Variants of a minibinder against a plant v-SNARE protein

The target was the vesicle transport v-SNARE N-terminal domain-containing protein from Mesangiospermae.

Target sequence: MSEVFEGYERQYCELSTNLSRKCSSASLLPDGDQKKEKYSEIQSGLDDADALIRKMDLEARSLQPNVKAMLLAKLREYKSDLNKLKREFKRISSSDAHEELLESGKADPNVVHSHFCFDFA

Starting minibinder, 67 residues: SKLYKLPQTEEELEEFTRLLKENVPKSVRFRVYEFFADGDSHYSIKIEDGKLYVYDENGLVKTFPLN

Co-folded model of the target and the binder:
Amino acid sequence: MSEVFEGYERQYCELSTNLSRKCSSASLLPDGDQKKEKYSEIQSGLDDADALIRKMDLEARSLQPNVKAMLLAKLREYKSDLNKLKREFKRISSSDAHEELLESGKADPNVVHSHFCFDFA
Amino acid sequence: SKLYKLPQTEEELEEFTRLLKENVPKSVRFRVYEFFADGDSHYSIKIEDGKLYVYDENGLVKTFPLN
Repeated sequence: MSEVFEGYERQYCELSTNLSRKCSSASLLPDGDQKKEKYSEIQSGLDDADALIRKMDLEARSLQPNVKAMLLAKLREYKSDLNKLKREFKRISSSDAHEELLESGKADPNVVHSHFCFDFA
Repeated sequence: SKLYKLPQTEEELEEFTRLLKENVPKSVRFRVYEFFADGDSHYSIKIEDGKLYVYDENGLVKTFPLN
């Protein structure tokens, strides 16, 4: 196994977990500058997550064929998870811009967001 | 049910990934990826009756329950 890949993977899993948590807590903030700053932090973190995905992809492609194939399969899972998080963030930031929350507007997005990261025990 | 070899091309990898996403819980998928990444063998898999079976040239070597 590649220690370099595993290092990026750990960073990605920590970041993606933090981003999911930030999305949930940011949606609870009242409209204003603090909420806007939190959204900017989340967007920056999503960009960093994309960069980690790219680093993992490059590392995986340098490895033996059977290892490469399975790590690329893992990366397809991570890319899919990240896209779900991006859609969740887009939905939350759009909903907050509209301001109507309850009866006339948006049903609560009980976002079922499943992050499974490889356990490095 | 069909026997699937480990992917060697990008096209095969996409199909393999789709097969697993449609039939295998996420936690089990990651265990499968780990199992294959550690080995030098050319494994094949079959998904049947709520289980994922792994074969090599000598026969059945691993079974993953899918719950």

All structures and effects on binding here are computed rather than measured, with each outcome reflecting how a predicted interface was judged.

The first variant combined F30W and Y33K in the binder's second helix, and it ranked far worse than the starting design. F30 had rested against the target's K74, E77, Y78 and F118, while Y33 lay across A73, K74 and E77 and hydrogen-bonded to E77. The variant could not be placed reliably on the target, so its new contacts were unknown. The larger indole may have been crowded, or lysine may have replaced the tyrosine ring poorly. The starting design remained the incumbent.

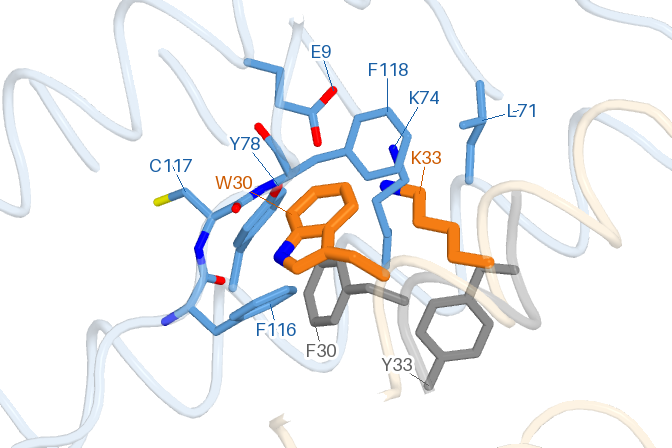
Y33K and F30W laid onto the earlier design's pose near target K74, Y78, F116 and F118, with old side chains gray, new ones orange and target residues blue. The close-ups each come from a single predicted structure, whose polar contacts are dashed; the text follows the consensus of the predictions, so the two can differ.

Next came T17M in the first helix and H42D in a loop, a pair that ranked far better. Threonine had touched only the target's R76, whereas methionine reached A73 and E77 as well. Position 42 made no lasting contact as either residue. A longer, flexible nonpolar side chain covering more of the target helix is the likelier explanation, although neither edit was tested alone. Both were carried forward in the new incumbent.

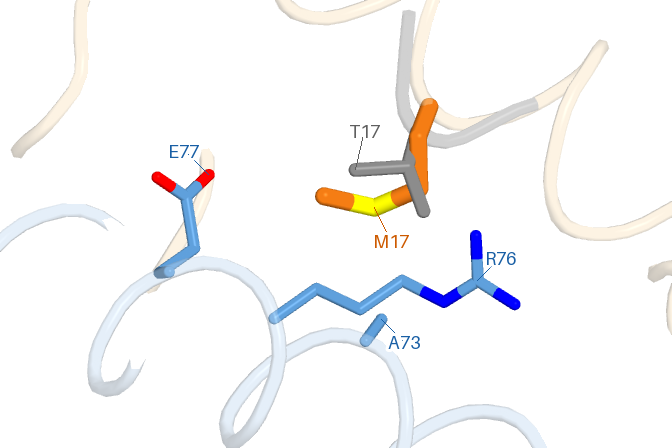
T17M with target residues A73, R76 and E77.

With F16W in the first helix and D38I in the second, the design ranked about level with the incumbent. Tryptophan sat against the target's M70 just as phenylalanine had, so the larger ring found no new partner. D38 had only grazed the target's M1, and isoleucine had no consistent contact. The variant was set aside.

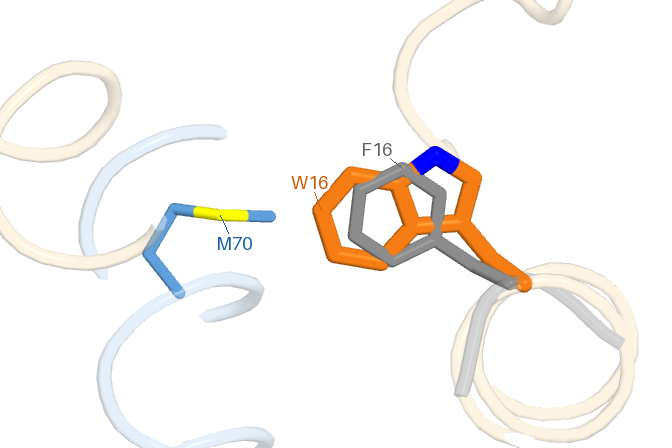
F16W beside target M70.

S27N and R29Y, both in the second helix, together ranked far worse. In the incumbent, S27 lay against the target's F116 and R29 formed a salt bridge with E77. No dependable binding position was predicted for the variant. Tyrosine cannot supply the positive charge that paired with E77, which is a plausible cause, but the asparagine may also have contributed.

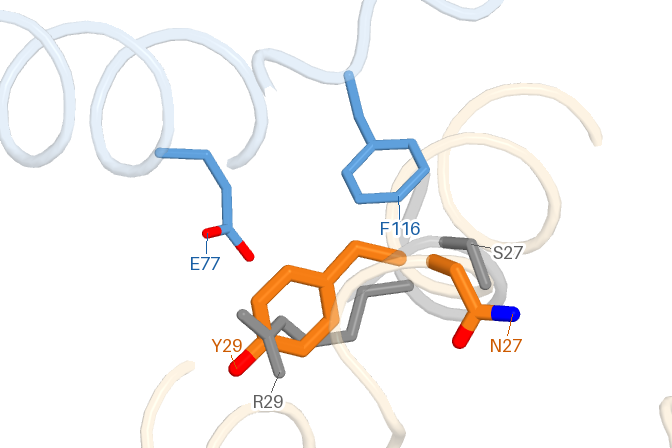
R29Y and S27N overlaid on the earlier design's pose, with target E77 and F116.

The single edit E14K, in the first helix, ranked worse. The glutamate had only brushed the target's R76, and the lysine made no persistent contact. So slight a contact explains little by itself, but reversing the charge near an arginine probably turned a longer-range attraction into repulsion.

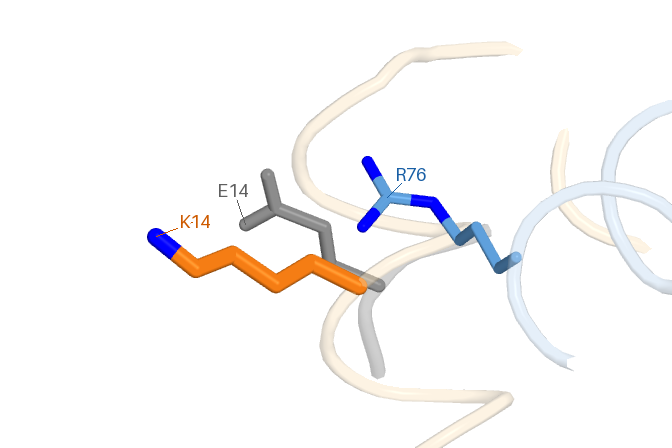
E14K near target R76.

R31K left the ranking essentially unchanged, and it was not kept. Neither arginine nor lysine at this second-helix position engaged the target steadily, and the edit preserved the charge. The binder's E34 lost its packing against target F118, apparently at little cost.

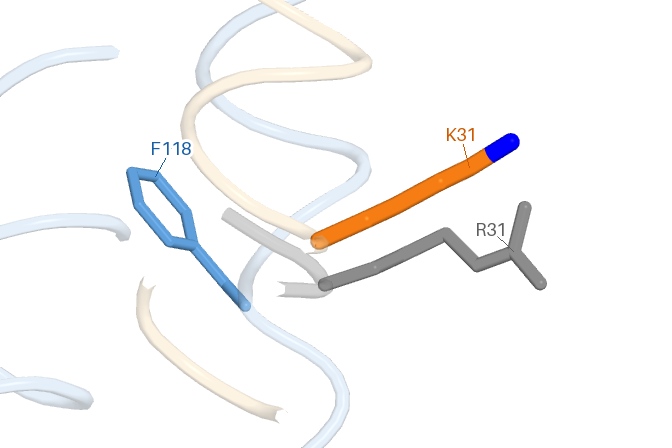
R31K with target F118.

A variant carrying F30Y and A37G in the second helix ranked worse. Tyrosine kept the phenylalanine's contacts with target K74, E77 and F116 but lost Y78. A37 had skimmed V67 and M70, and glycine skimmed only M70. Elsewhere, the binder's E34 lost its salt bridge to K74 and its contact with F118, while binder P7 shifted from M70 to A69 and binder L6 picked up N66. The added hydroxyl may have suited the aromatic patch poorly, or glycine may have loosened the helix.

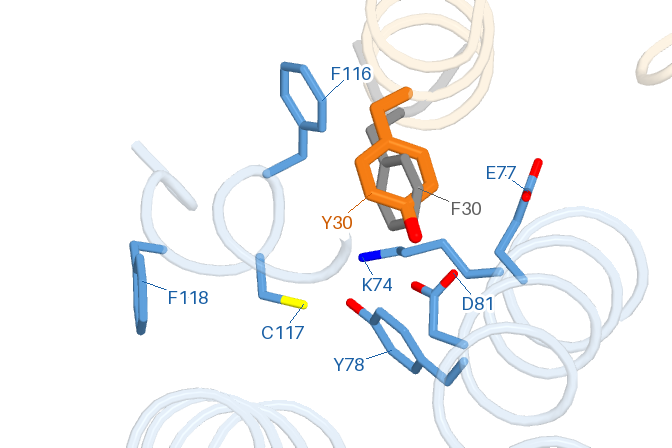
F30Y among target K74, E77, Y78, F116 and F118.

The loop edits P7N and G39N ranked far worse than the incumbent. P7 had leaned on the target's M70, and G39 had lightly touched N66. The variant's placement was too uncertain to assign contacts. Proline restrains a backbone, while glycine allows tight turns and close approach, so either replacement could have disturbed a loop facing the target.

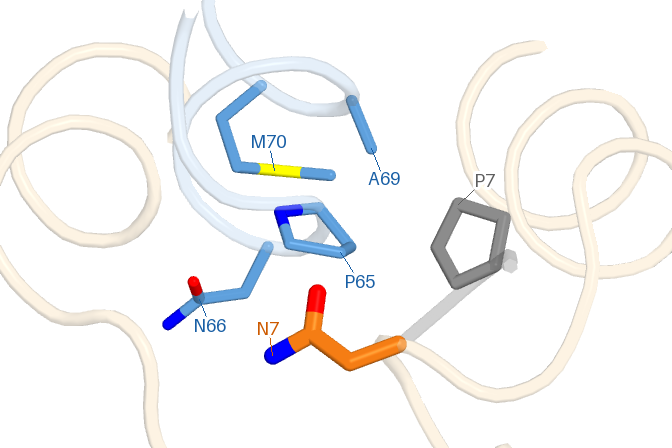
P7N superimposed on the earlier design's pose, with target P65, N66, A69 and M70.

K26A, made alone in the second helix, ranked far worse. The lysine had formed a salt bridge with target D81, hydrogen-bonded to the backbone of S114 and lain against F116. With alanine, no convincing complex was predicted. Lysine seems to suit this spot because its hydrocarbon stem can cover a ring while its charged tip reaches a carboxylate and a backbone carbonyl, all beyond the reach of a methyl group.

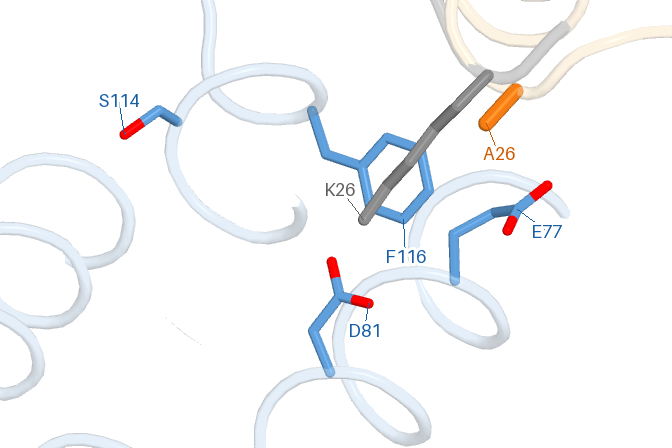
K26A with target E77, D81, S114 and F116.

Combining F16K with Y33R gave a variant that ranked far worse. F16 had covered the target's M70, and Y33 had spanned A73, K74 and E77, with a hydrogen bond to the last. The new side chains could not be located reliably against the target. Both edits put a positive charge where a ring had packed, and arginine may also have been repelled by K74. This echoed the variant containing Y33K, although neither isolated position 33.

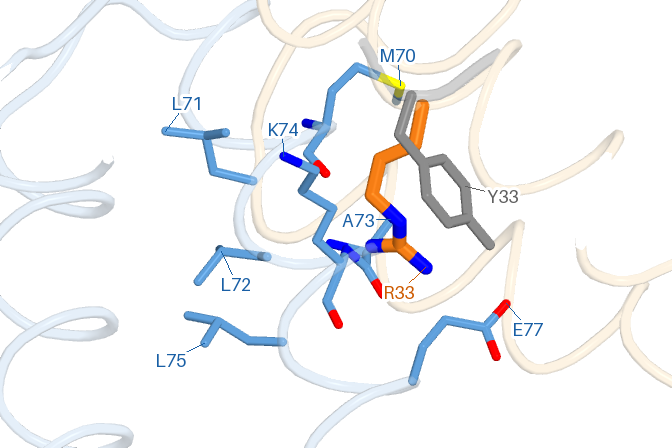
Y33R laid onto the earlier design's pose, with target M70, A73, K74 and E77.

F16W then appeared with D38S, and the pair ranked better. Tryptophan again took over the contact with target M70, while serine gave up the aspartate's marginal contact with M1. This variant differed from the earlier F16W variant only in having serine instead of isoleucine at 38, so that position mattered, though the contacts did not show why. A small polar residue may simply suit that end of the helix. Whether tryptophan helped was unresolved, but both edits joined the incumbent.

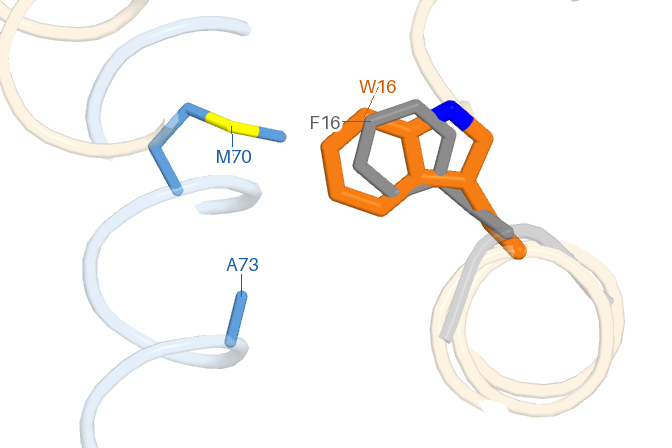
F16W with target M70 and A73.

The first-helix pair E10A and E14D ranked far worse. E10 had made a salt bridge with the target's R61, and alanine kept only a glancing contact with R76. D14 actually gained a salt bridge to R76, which E14 had scarcely reached. The likeliest reading is that this gain could not make up for losing the pairing with R61, so the placement of an acidic group seemed to matter.

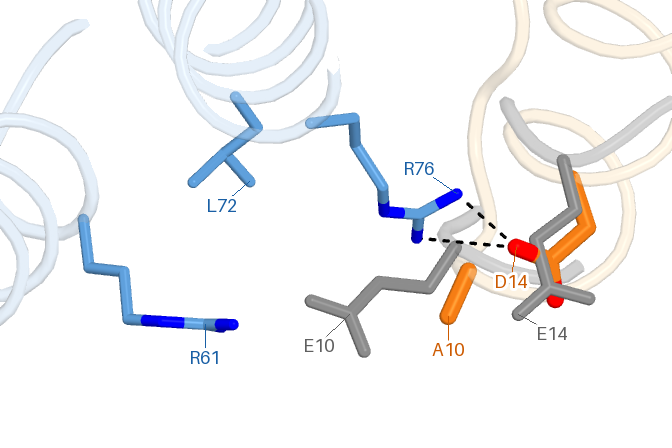
E10A and E14D with target R61, L72 and R76.

On its own, F36L in the second helix ranked better and was carried forward. Leucine packed against the target's M70, as phenylalanine had. In addition, the binder's Y33 now reached M70, and its E10 gained a salt bridge with R76. The smaller side chain probably kept the hydrophobic contact while letting neighbouring parts of the binder settle closer.

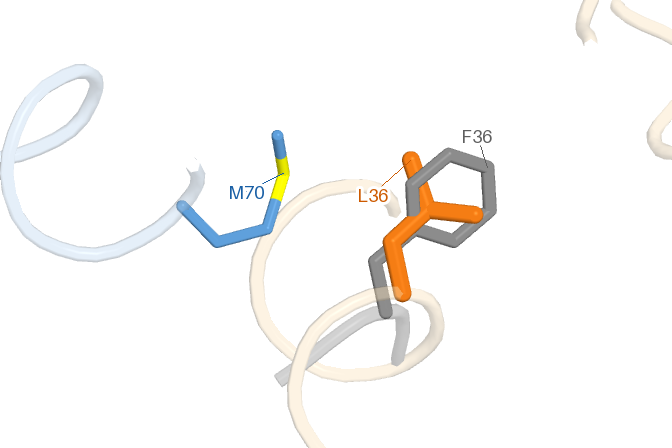
F36L beside target M70.

L6Q and S41Y, both in loops, produced a variant that ranked far worse than this new incumbent. L6 had rested on the target's N66, and S41 had made a backbone hydrogen bond to the same residue. Glutamine only grazed N66 and M70, and tyrosine held no stable contact. Binder P7 gained a contact with M70, but E10 lost its bridge to R76. The edits appear to have loosened the fit around N66, though their shares could not be separated.

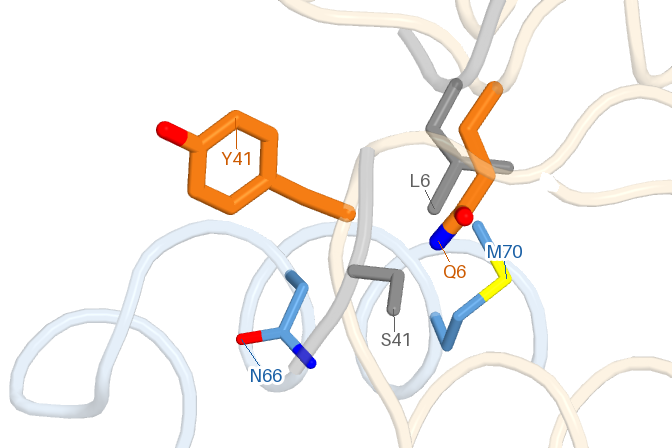
L6Q and S41Y with target N66 and M70.

When L36Y was paired with S41L, the design ranked far worse. The incumbent had L36 against target M70 and the backbone hydrogen bond from S41 to N66, whereas the variant had no trustworthy predicted arrangement. Tyrosine restored a ring, now with a polar hydroxyl, where leucine had outranked phenylalanine. Extra bulk at 41 could equally have been responsible, as both variants that enlarged this serine fared badly.

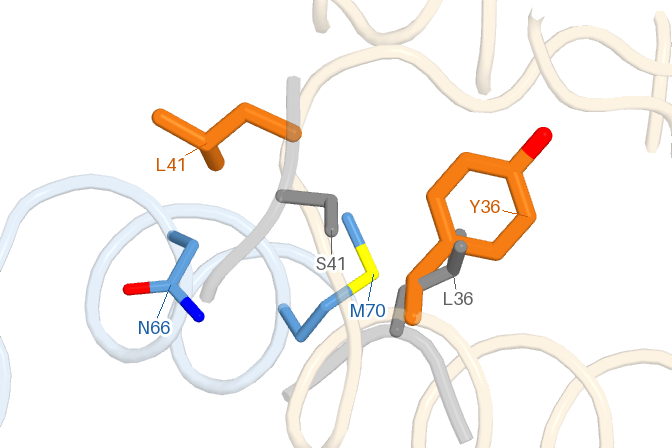
L36Y and S41L with target N66 and M70.

R29K in the second helix ranked far worse. Lysine kept the salt bridge to target E77, but the binder's Y33 lost contact with M70, G39 lost its backbone hydrogen bond to N66, and K26 came close to the like-charged target K84. Arginine's longer reach and flat guanidinium group may have held the helix in a position that lysine could not. Charge alone was evidently not enough.

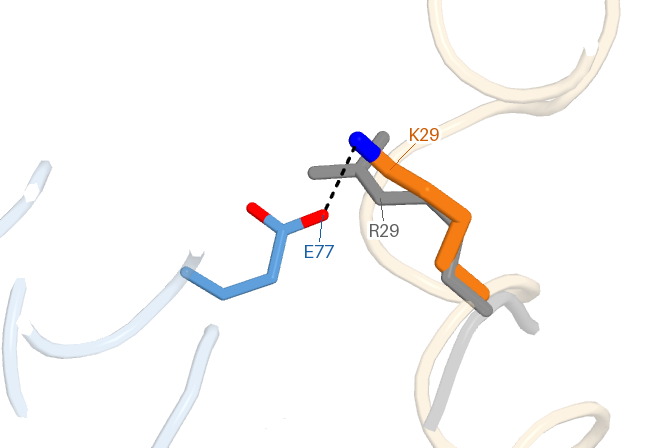
R29K beside target E77.

The best design overall was the incumbent established by F36L. It carried F16W, T17M, F36L, D38S and H42D, ranked far better than the start, and had a confidently predicted interface.

Final sequence: SKLYKLPQTEEELEEWMRLLKENVPKSVRFRVYEFLASGDSDYSIKIEDGKLYVYDENGLVKTFPLN

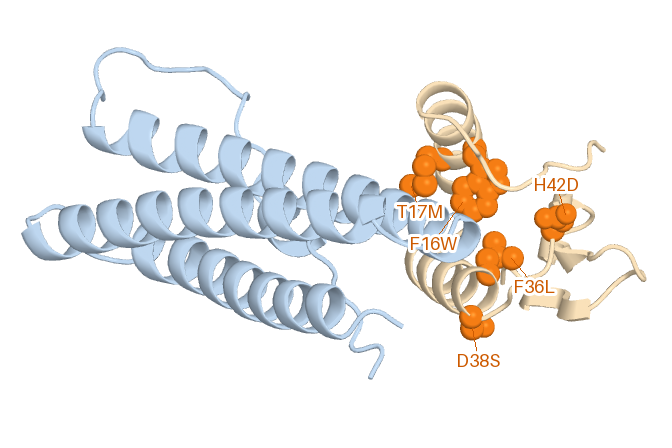
The whole final complex, with the target pale blue, the binder pale orange and the side chains that differ from the start as orange spheres.

For this target, the predictions favor a binder that covers the helical face from M70 to Y78 with nonpolar and aromatic side chains. In the best design, binder L13 and a long, flexible M17 lay over A73 and R76. Binder F30 and Y33 covered K74 and E77, with F30 extending to Y78, F116 and F118. Around target M70, the favored arrangement was an aromatic residue at 16, leucine rather than phenylalanine at 36, and alanine at 37.

Around that core, the predictions favor well-placed complementary charges: binder E10 for target R61 and R76, K26 for D81, E34 for K74, and specifically arginine at 29 for E77. They also favor keeping binder L6, G39 and a small S41 around target N66. The clearest things to avoid are alanine at 26 and lysine at 14 or 29. On the less certain evidence of paired edits, they also argue against positive charges at 16 or 33, larger rings at 30, bulk at 41, removing the acid at 10, and replacing P7 and G39.